# Mutations in a nanobody designed against a winged helix-turn-helix protein

A tyrosine near the end of a helix marks this site on the target, a winged helix-turn-helix domain-containing protein from Oxalobacteraceae. Nearby, another helix presents leucines among charged side chains. Nothing here was tested at the bench: all structures and effects on binding are model predictions.

Target sequence: MPTLRQDATYISFPEILSSVLENSALPALGPFEQRILRTVARAGYDKSRLSVRDLMAMRELGAAATIHSRLKSMQKKGWISLADTEDARRKQVVLTEPALRILDEVGTRIEQTSKNKCL

Starting nanobody: QVQLQESGGGLVMTGGSLRLSCAVSGRNTSGLTIAWFRQAPGKEREFVSGMKWYSDRTYSADSVKDRFTISRDKTKNTVYLQMNSLKPEDTAVYYCAASERFFFFPRFKEEDYDYWGQGTQVTVSS

Residues are numbered sequentially along each chain, without an antibody numbering scheme. Initially, the binder's CDR3 lies against target Gly44, Tyr45 and Lys47 and reaches Leu100 and Leu103, while CDR2 meets the target helix around Asp104. Each trial mutates the parent sequence, meaning the best binder so far, and is compared with it.

## Trial 1

Two CDR3 mutations come together: Phe105 to Gly and Tyr113 to Phe. Phe105 rests against target Ile110 and Glu111, while Tyr113 has no lasting contact. The modelled interface improves, and this variant becomes the parent sequence.

The binder shifts. The backbone of Gly105 and the side chain of binder Tyr59 now hydrogen-bond to target Asp104, while binder Ser55 and Arg57 lose their bonds to it. Phe113 stays clear of the target. Removing the ring at 105 may let the loop approach the helix, although neither mutation is isolated.

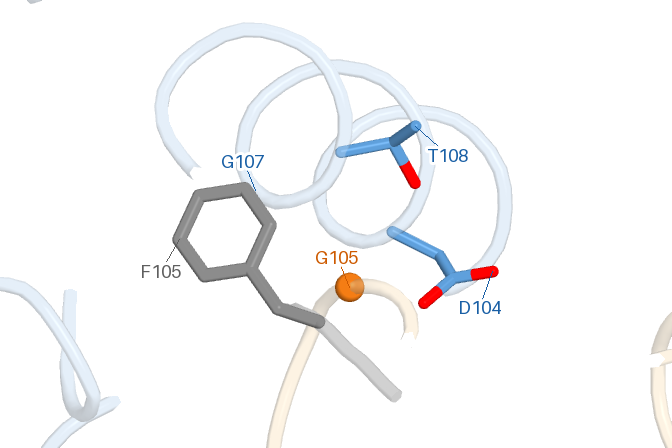
Phe105 to Gly near target Asp104, Gly107 and Thr108, with the old binder laid onto the new pose (old side chain gray, new orange, target residues blue). Here and below, any dashes link polar atoms that lie close in one sampled model; the text follows the consensus of the predictions, so the two can differ.

## Trial 2

CDR3 Arg101 to Lys alters a residue that hydrogen-bonds to the backbone of target Tyr45 and lies against Tyr45 and the like-charged Lys47. Predicted binding is far weaker, and no reliable placement emerges. Since the charge is retained, arginine's reach and flat, hydrogen-bonding guanidinium group probably matter.

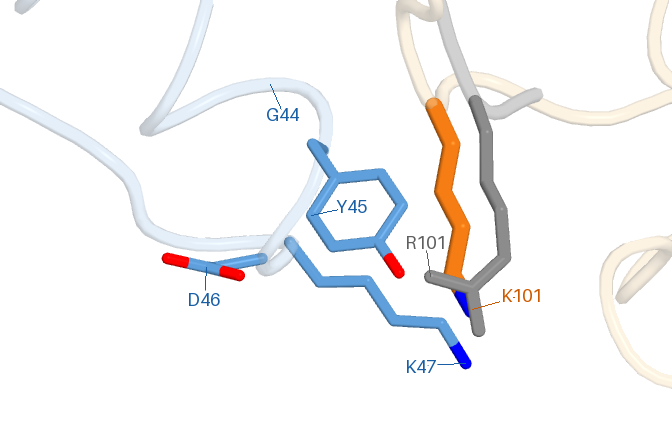
Arg101 to Lys beside target Gly44, Tyr45, Asp46 and Lys47.

## Trial 3

Asp112 to Glu lengthens a CDR3 side chain that hydrogen-bonds to target Tyr45. Predicted binding is essentially unchanged, and the parent stays. Glutamate keeps the bond and also leans on the tyrosine. Elsewhere, a salt bridge forms between binder Lys74 and target Glu97 while one between binder Arg107 and target Glu111 disappears, so gains and losses may cancel.

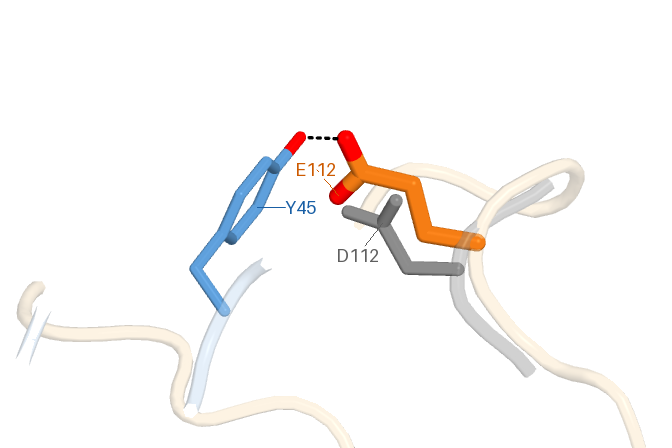
Asp112 to Glu beside target Tyr45.

## Trial 4

Arg101 to Lys is combined with Phe104 to Tyr. In CDR3, Arg101 engages target Tyr45 and Lys47, and Phe104 nestles against target Leu100, Leu103, Asp104 and Leu119. The pair underperforms badly in silico, leaving the binding mode unresolved. Lysine alone has that effect, so the cost of tyrosine's hydroxyl remains unknown.

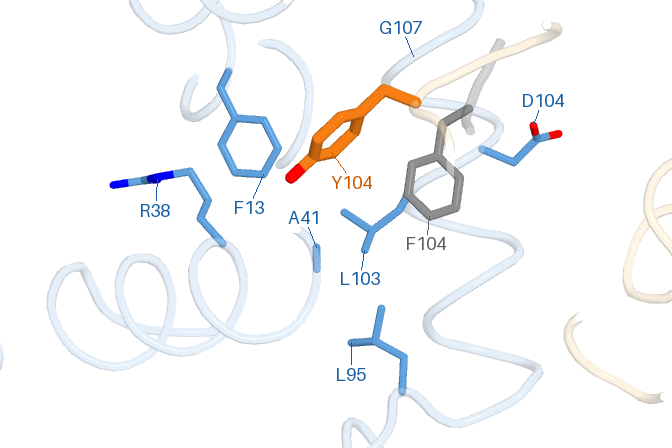
Phe104 to Tyr among target residues including Ala41, Leu95, Leu103 and Asp104.

## Trial 5

Glu100 to Ile replaces a CDR3 acid that only grazes target Gly44 and Lys47. The modelled interface holds level, and the mutation is not kept. Isoleucine settles against Lys47, and binder Phe102 reaches target Leu95, without evident benefit. This peripheral position apparently does not need its charge.

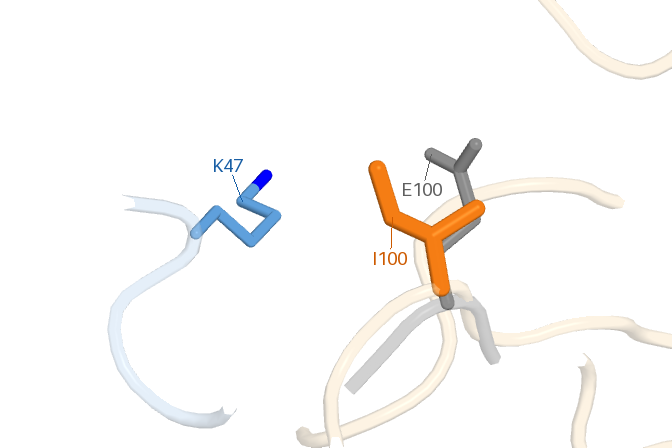
Glu100 to Ile beside target Lys47.

## Trial 6

Phe104 to Ile accompanies Gly105 to Phe in CDR3. Phe104 contacts the target's leucines, and the Gly105 backbone bonds to target Asp104. By the model, this variant is much less likely to bind and has no dependable pose. Moving the ring along the loop may both vacate the leucine patch and crowd the helix, but the trial cannot separate these effects.

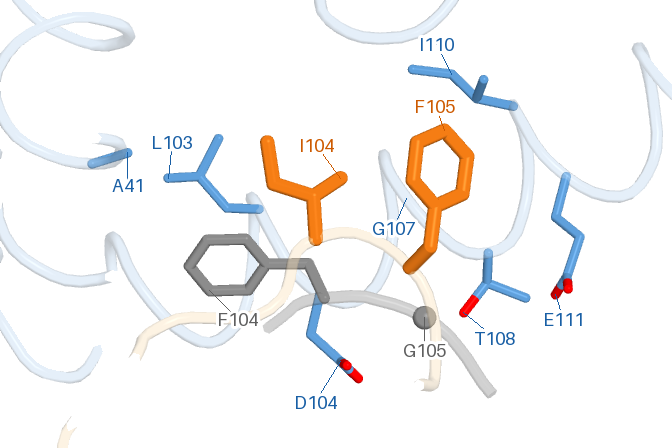
Phe104 to Ile and Gly105 to Phe near target Leu103, Asp104, Ile110 and Glu111.

## Trial 7

Phe103 to Trp enlarges the CDR3 ring that lies against target Tyr45. The mutation is computed to be strongly unfavorable, and the binder's position becomes uncertain. Aromatic character is evidently insufficient; the larger indole may not fit beside the tyrosine.

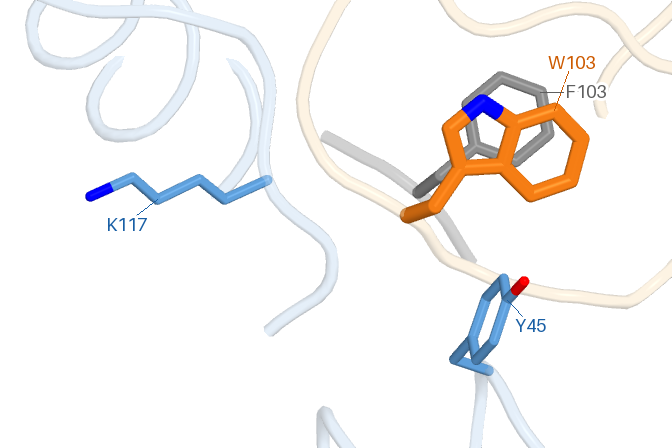
Phe103 to Trp near target Tyr45 and Lys117.

## Trial 8

CDR2 Tyr54 to Gln is paired with CDR3 Pro106 to Thr. Tyr54 spans target Glu97, Leu100 and Arg101, with a backbone hydrogen bond to the last, while Pro106 touches target Thr108 and Glu111. The modelled interface deteriorates sharply, with no credible docking. Losing the broad ring, the proline's rigidity or both could be responsible.

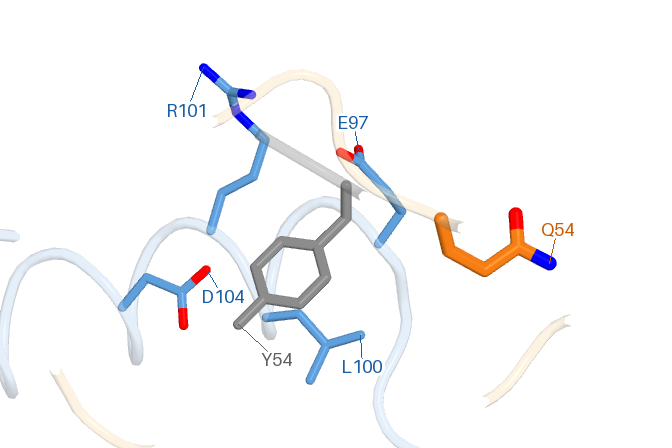
Tyr54 to Gln near target Glu97, Leu100, Arg101 and Asp104.

## Trial 9

Phe104 to Ile is made alone, at the CDR3 position facing target Leu100, Leu103, Asp104 and Leu119. Predicted binding is much weaker, and the model cannot place the binder with confidence. This mutation thus suffices to explain trial 6. A shorter, β-branched side chain probably cannot cover the patch as the ring does.

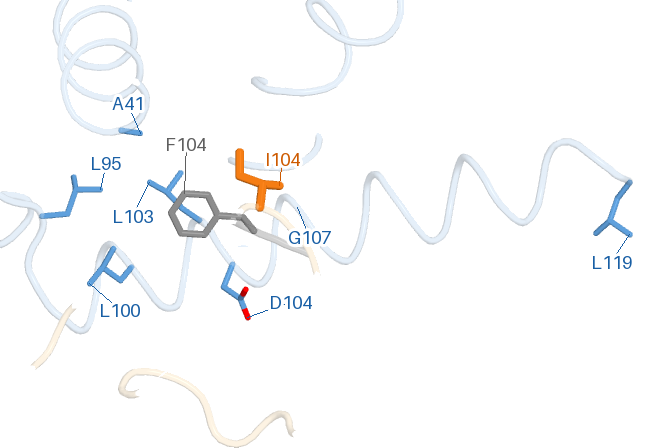
Phe104 to Ile among target residues including Leu100, Leu103, Asp104 and Leu119.

## Trial 10

Ser30 to Thr adds a methyl group to a CDR1 residue that just brushes target Glu97. The variant performs on par with the parent in silico and is set aside. Threonine makes fuller contact with Glu97, but a small gain at the rim seems to count for little.

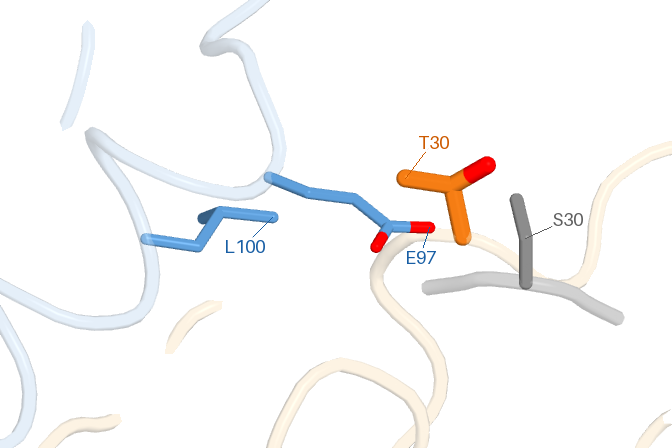
Ser30 to Thr near target Glu97 and Leu100.

## Trial 11

Lys52 to Trp changes a CDR2 residue that lies against target Asp104 and forms a salt bridge with it. The substitution is computed to be highly unfavorable, and no trustworthy complex results. Tryptophan cannot balance the aspartate's charge, and its bulk may disturb neighboring hydrogen bonds.

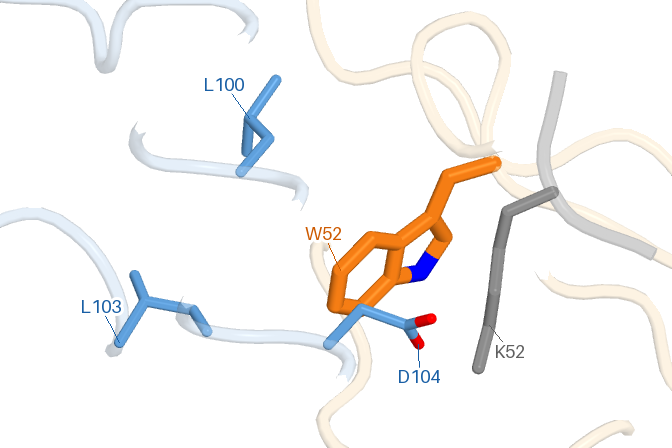
Lys52 to Trp near target Leu100, Leu103 and Asp104.

## Trial 12

Asp114 to Trp replaces the CDR3 salt-bridge partner of target Lys47. The model finds binding far less likely and settles on no clear pose. The aspartate may be needed to offset the positive charge where target Lys47 meets binder Arg101, though tryptophan's size could also be at fault.

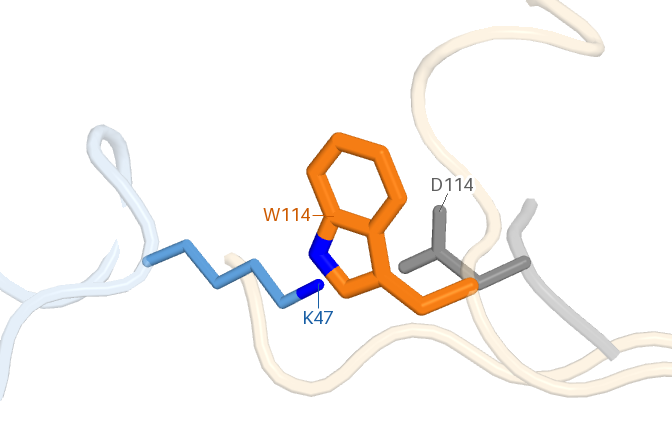
Asp114 to Trp beside target Lys47.

## Trial 13

Phe104 to Leu puts another aliphatic residue at the CDR3 position contacting target Leu100, Leu103, Asp104 and Leu119. It underperforms by a wide margin in silico, without a well-defined placement. Leucine lacks isoleucine's β-branch, so the shared problem is more plausibly the loss of phenylalanine's size and flat shape.

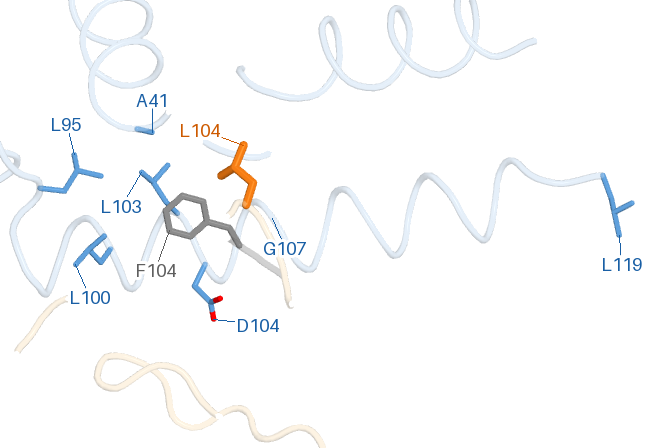
Phe104 to Leu among target residues including Leu100, Leu103, Asp104 and Leu119.

## Trial 14

Tyr54 to Gly and Phe103 to Val remove the CDR2 ring covering target Glu97, Leu100 and Arg101 and the CDR3 ring against target Tyr45. The modelled interface deteriorates severely, and the pose is undetermined. Contact area is presumably lost on both sides of the site, but neither mutation can be singled out.

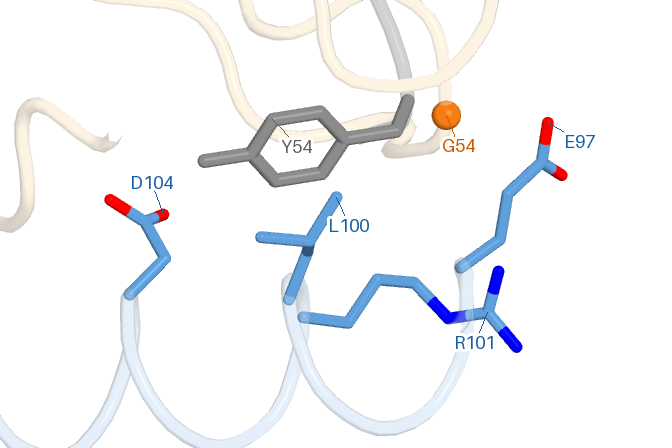
Tyr54 to Gly near target Glu97, Leu100, Arg101 and Asp104.

## Trial 15

Arg101 to Glu is made with Phe102 to Met in CDR3. Arg101 bonds to the target Tyr45 backbone near Lys47; Phe102 touches target Gly44 and Leu100 and shares a backbone hydrogen bond with Gly44. Predicted binding is far weaker, with no convincing arrangement of the chains. Glutamate might complement Lys47, but cannot donate arginine's hydrogen bond. That reading fits trial 2, although methionine's share is unknown.

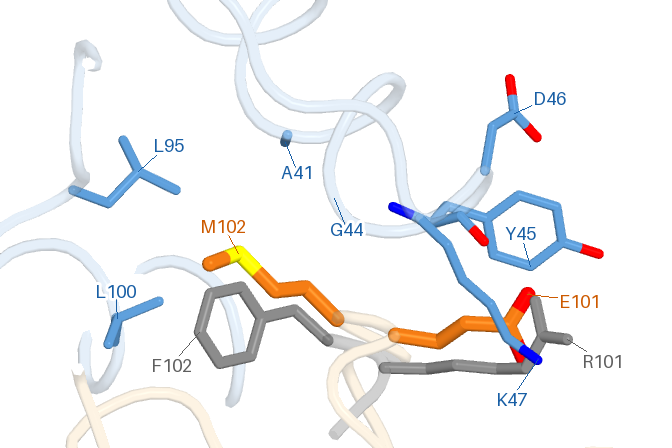
Arg101 to Glu and Phe102 to Met near target Gly44, Tyr45, Lys47 and Leu100.

## Trial 16

CDR2 Ser55 to Gly joins CDR3 Lys109 to Arg. Ser55 skims target Arg101, and Lys109 has no persistent contact. The pair is computed to be markedly unfavorable, and the parent stays.

Gly55 makes no lasting contact, while Arg109 gains a hydrogen bond to target Tyr45. Binder Lys52 loses its packing against target Asp104, and binder Arg107 its salt bridge to target Glu111. These losses may contribute, but do not clearly explain so large a drop.

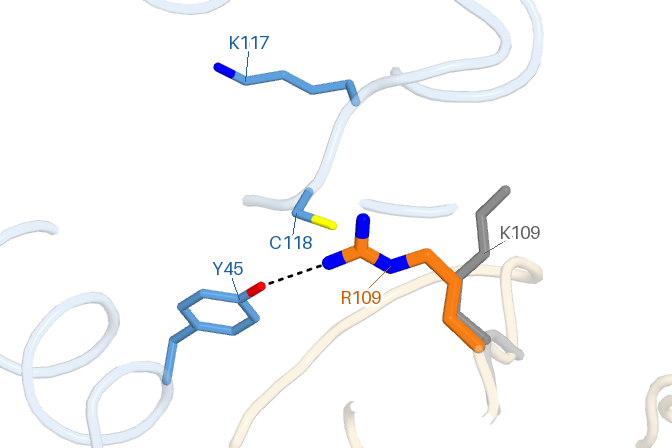
Lys109 to Arg near target Tyr45, Lys117 and Cys118.

## Trial 17

Phe102 to Glu introduces an acid where CDR3 touches target Gly44 and Leu100 and bonds backbone to backbone with Gly44. The variant outperforms the parent in silico and replaces it. Glutamate retains the same contacts, suggesting that the main-chain bond matters more than the ring. The contacts do not explain the gain itself.

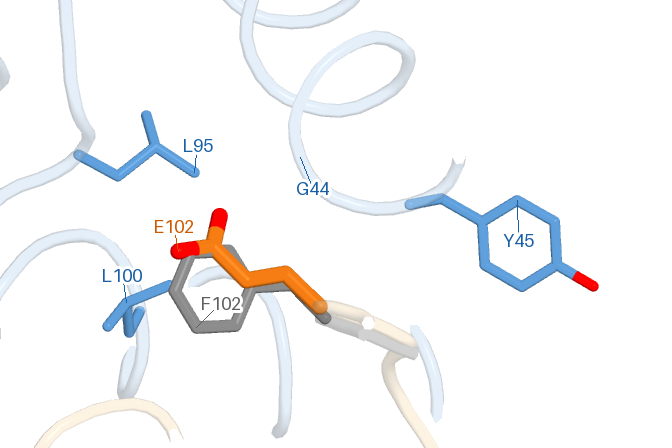
Phe102 to Glu near target Gly44, Tyr45, Leu95 and Leu100.

## Trial 18

Thr29 to Ile alters a CDR1 residue with no sustained target contact. Predicted binding is much stronger, and the mutation is carried forward.

Isoleucine also stays off the target, but CDR2 contacts change. Binder Trp53 now rests on target Glu97 and Leu100, while binder Tyr54 leaves Glu97 and hydrogen-bonds to target Asp104. Binder Lys52 loses its packing against Asp104, and binder Tyr59 its bond to target Thr108. The effect is probably indirect, with CDR1 repositioning the neighboring loop.

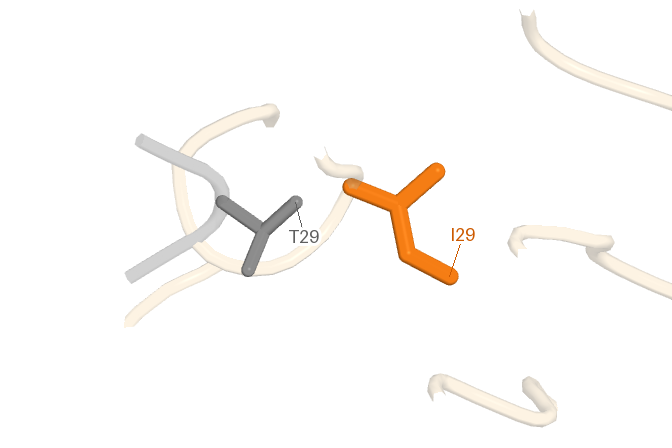
Thr29 to Ile, with no target residue close enough to be drawn.

## What the target wants from a binder

The best design carries Thr29 to Ile, Phe102 to Glu, Phe105 to Gly and Tyr113 to Phe. It far outperforms the starting nanobody in silico, and its interface is predicted with confidence.

Final nanobody: QVQLQESGGGLVMTGGSLRLSCAVSGRNISGLTIAWFRQAPGKEREFVSGMKWYSDRTYSADSVKDRFTISRDKTKNTVYLQMNSLKPEDTAVYYCAASEREFFGPRFKEEDFDYWGQGTQVTVSS

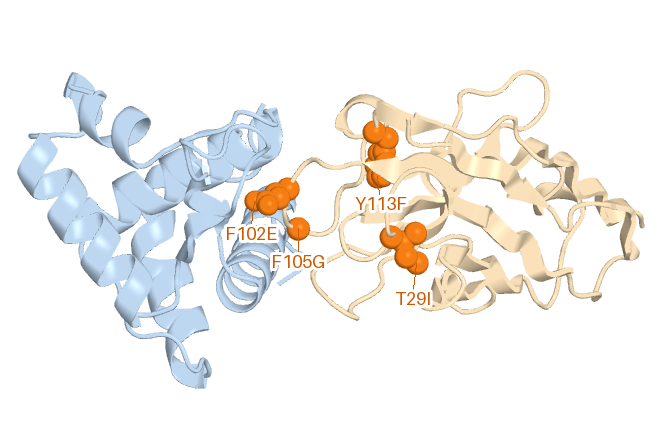
The final complex, with the target pale blue, the binder pale orange and side chains that differ from the start as orange spheres.

Around target Gly44, Tyr45 and Lys47, the predictions favor a binder with arginine at 101, phenylalanine at 103 and aspartate at 114. Glutamate is preferred to phenylalanine at 102, where the backbone bonds to Gly44, and either acid serves at 112.

On the other helix, the predictions favor binder Phe104 against target Leu100 and Leu103, with binder Trp53 and Tyr54 alongside. Target Asp104 is the polar hub, pairing with binder Lys52 and hydrogen-bonding to binder Tyr54, Tyr59 and the Gly105 backbone. Binder Pro106 and Arg107 meet target Glu111. The evidence for Tyr54, Gly105 and Pro106 comes only from paired mutations. Away from the target, isoleucine is favored at binder position 29.

The model disfavors lysine at binder position 101, leucine or isoleucine at 104, and tryptophan at 52, 103 or 114. Even conservative mutations can be costly at these central positions, whereas added contact at the rim, at 30 or 100, leaves predicted binding about the same.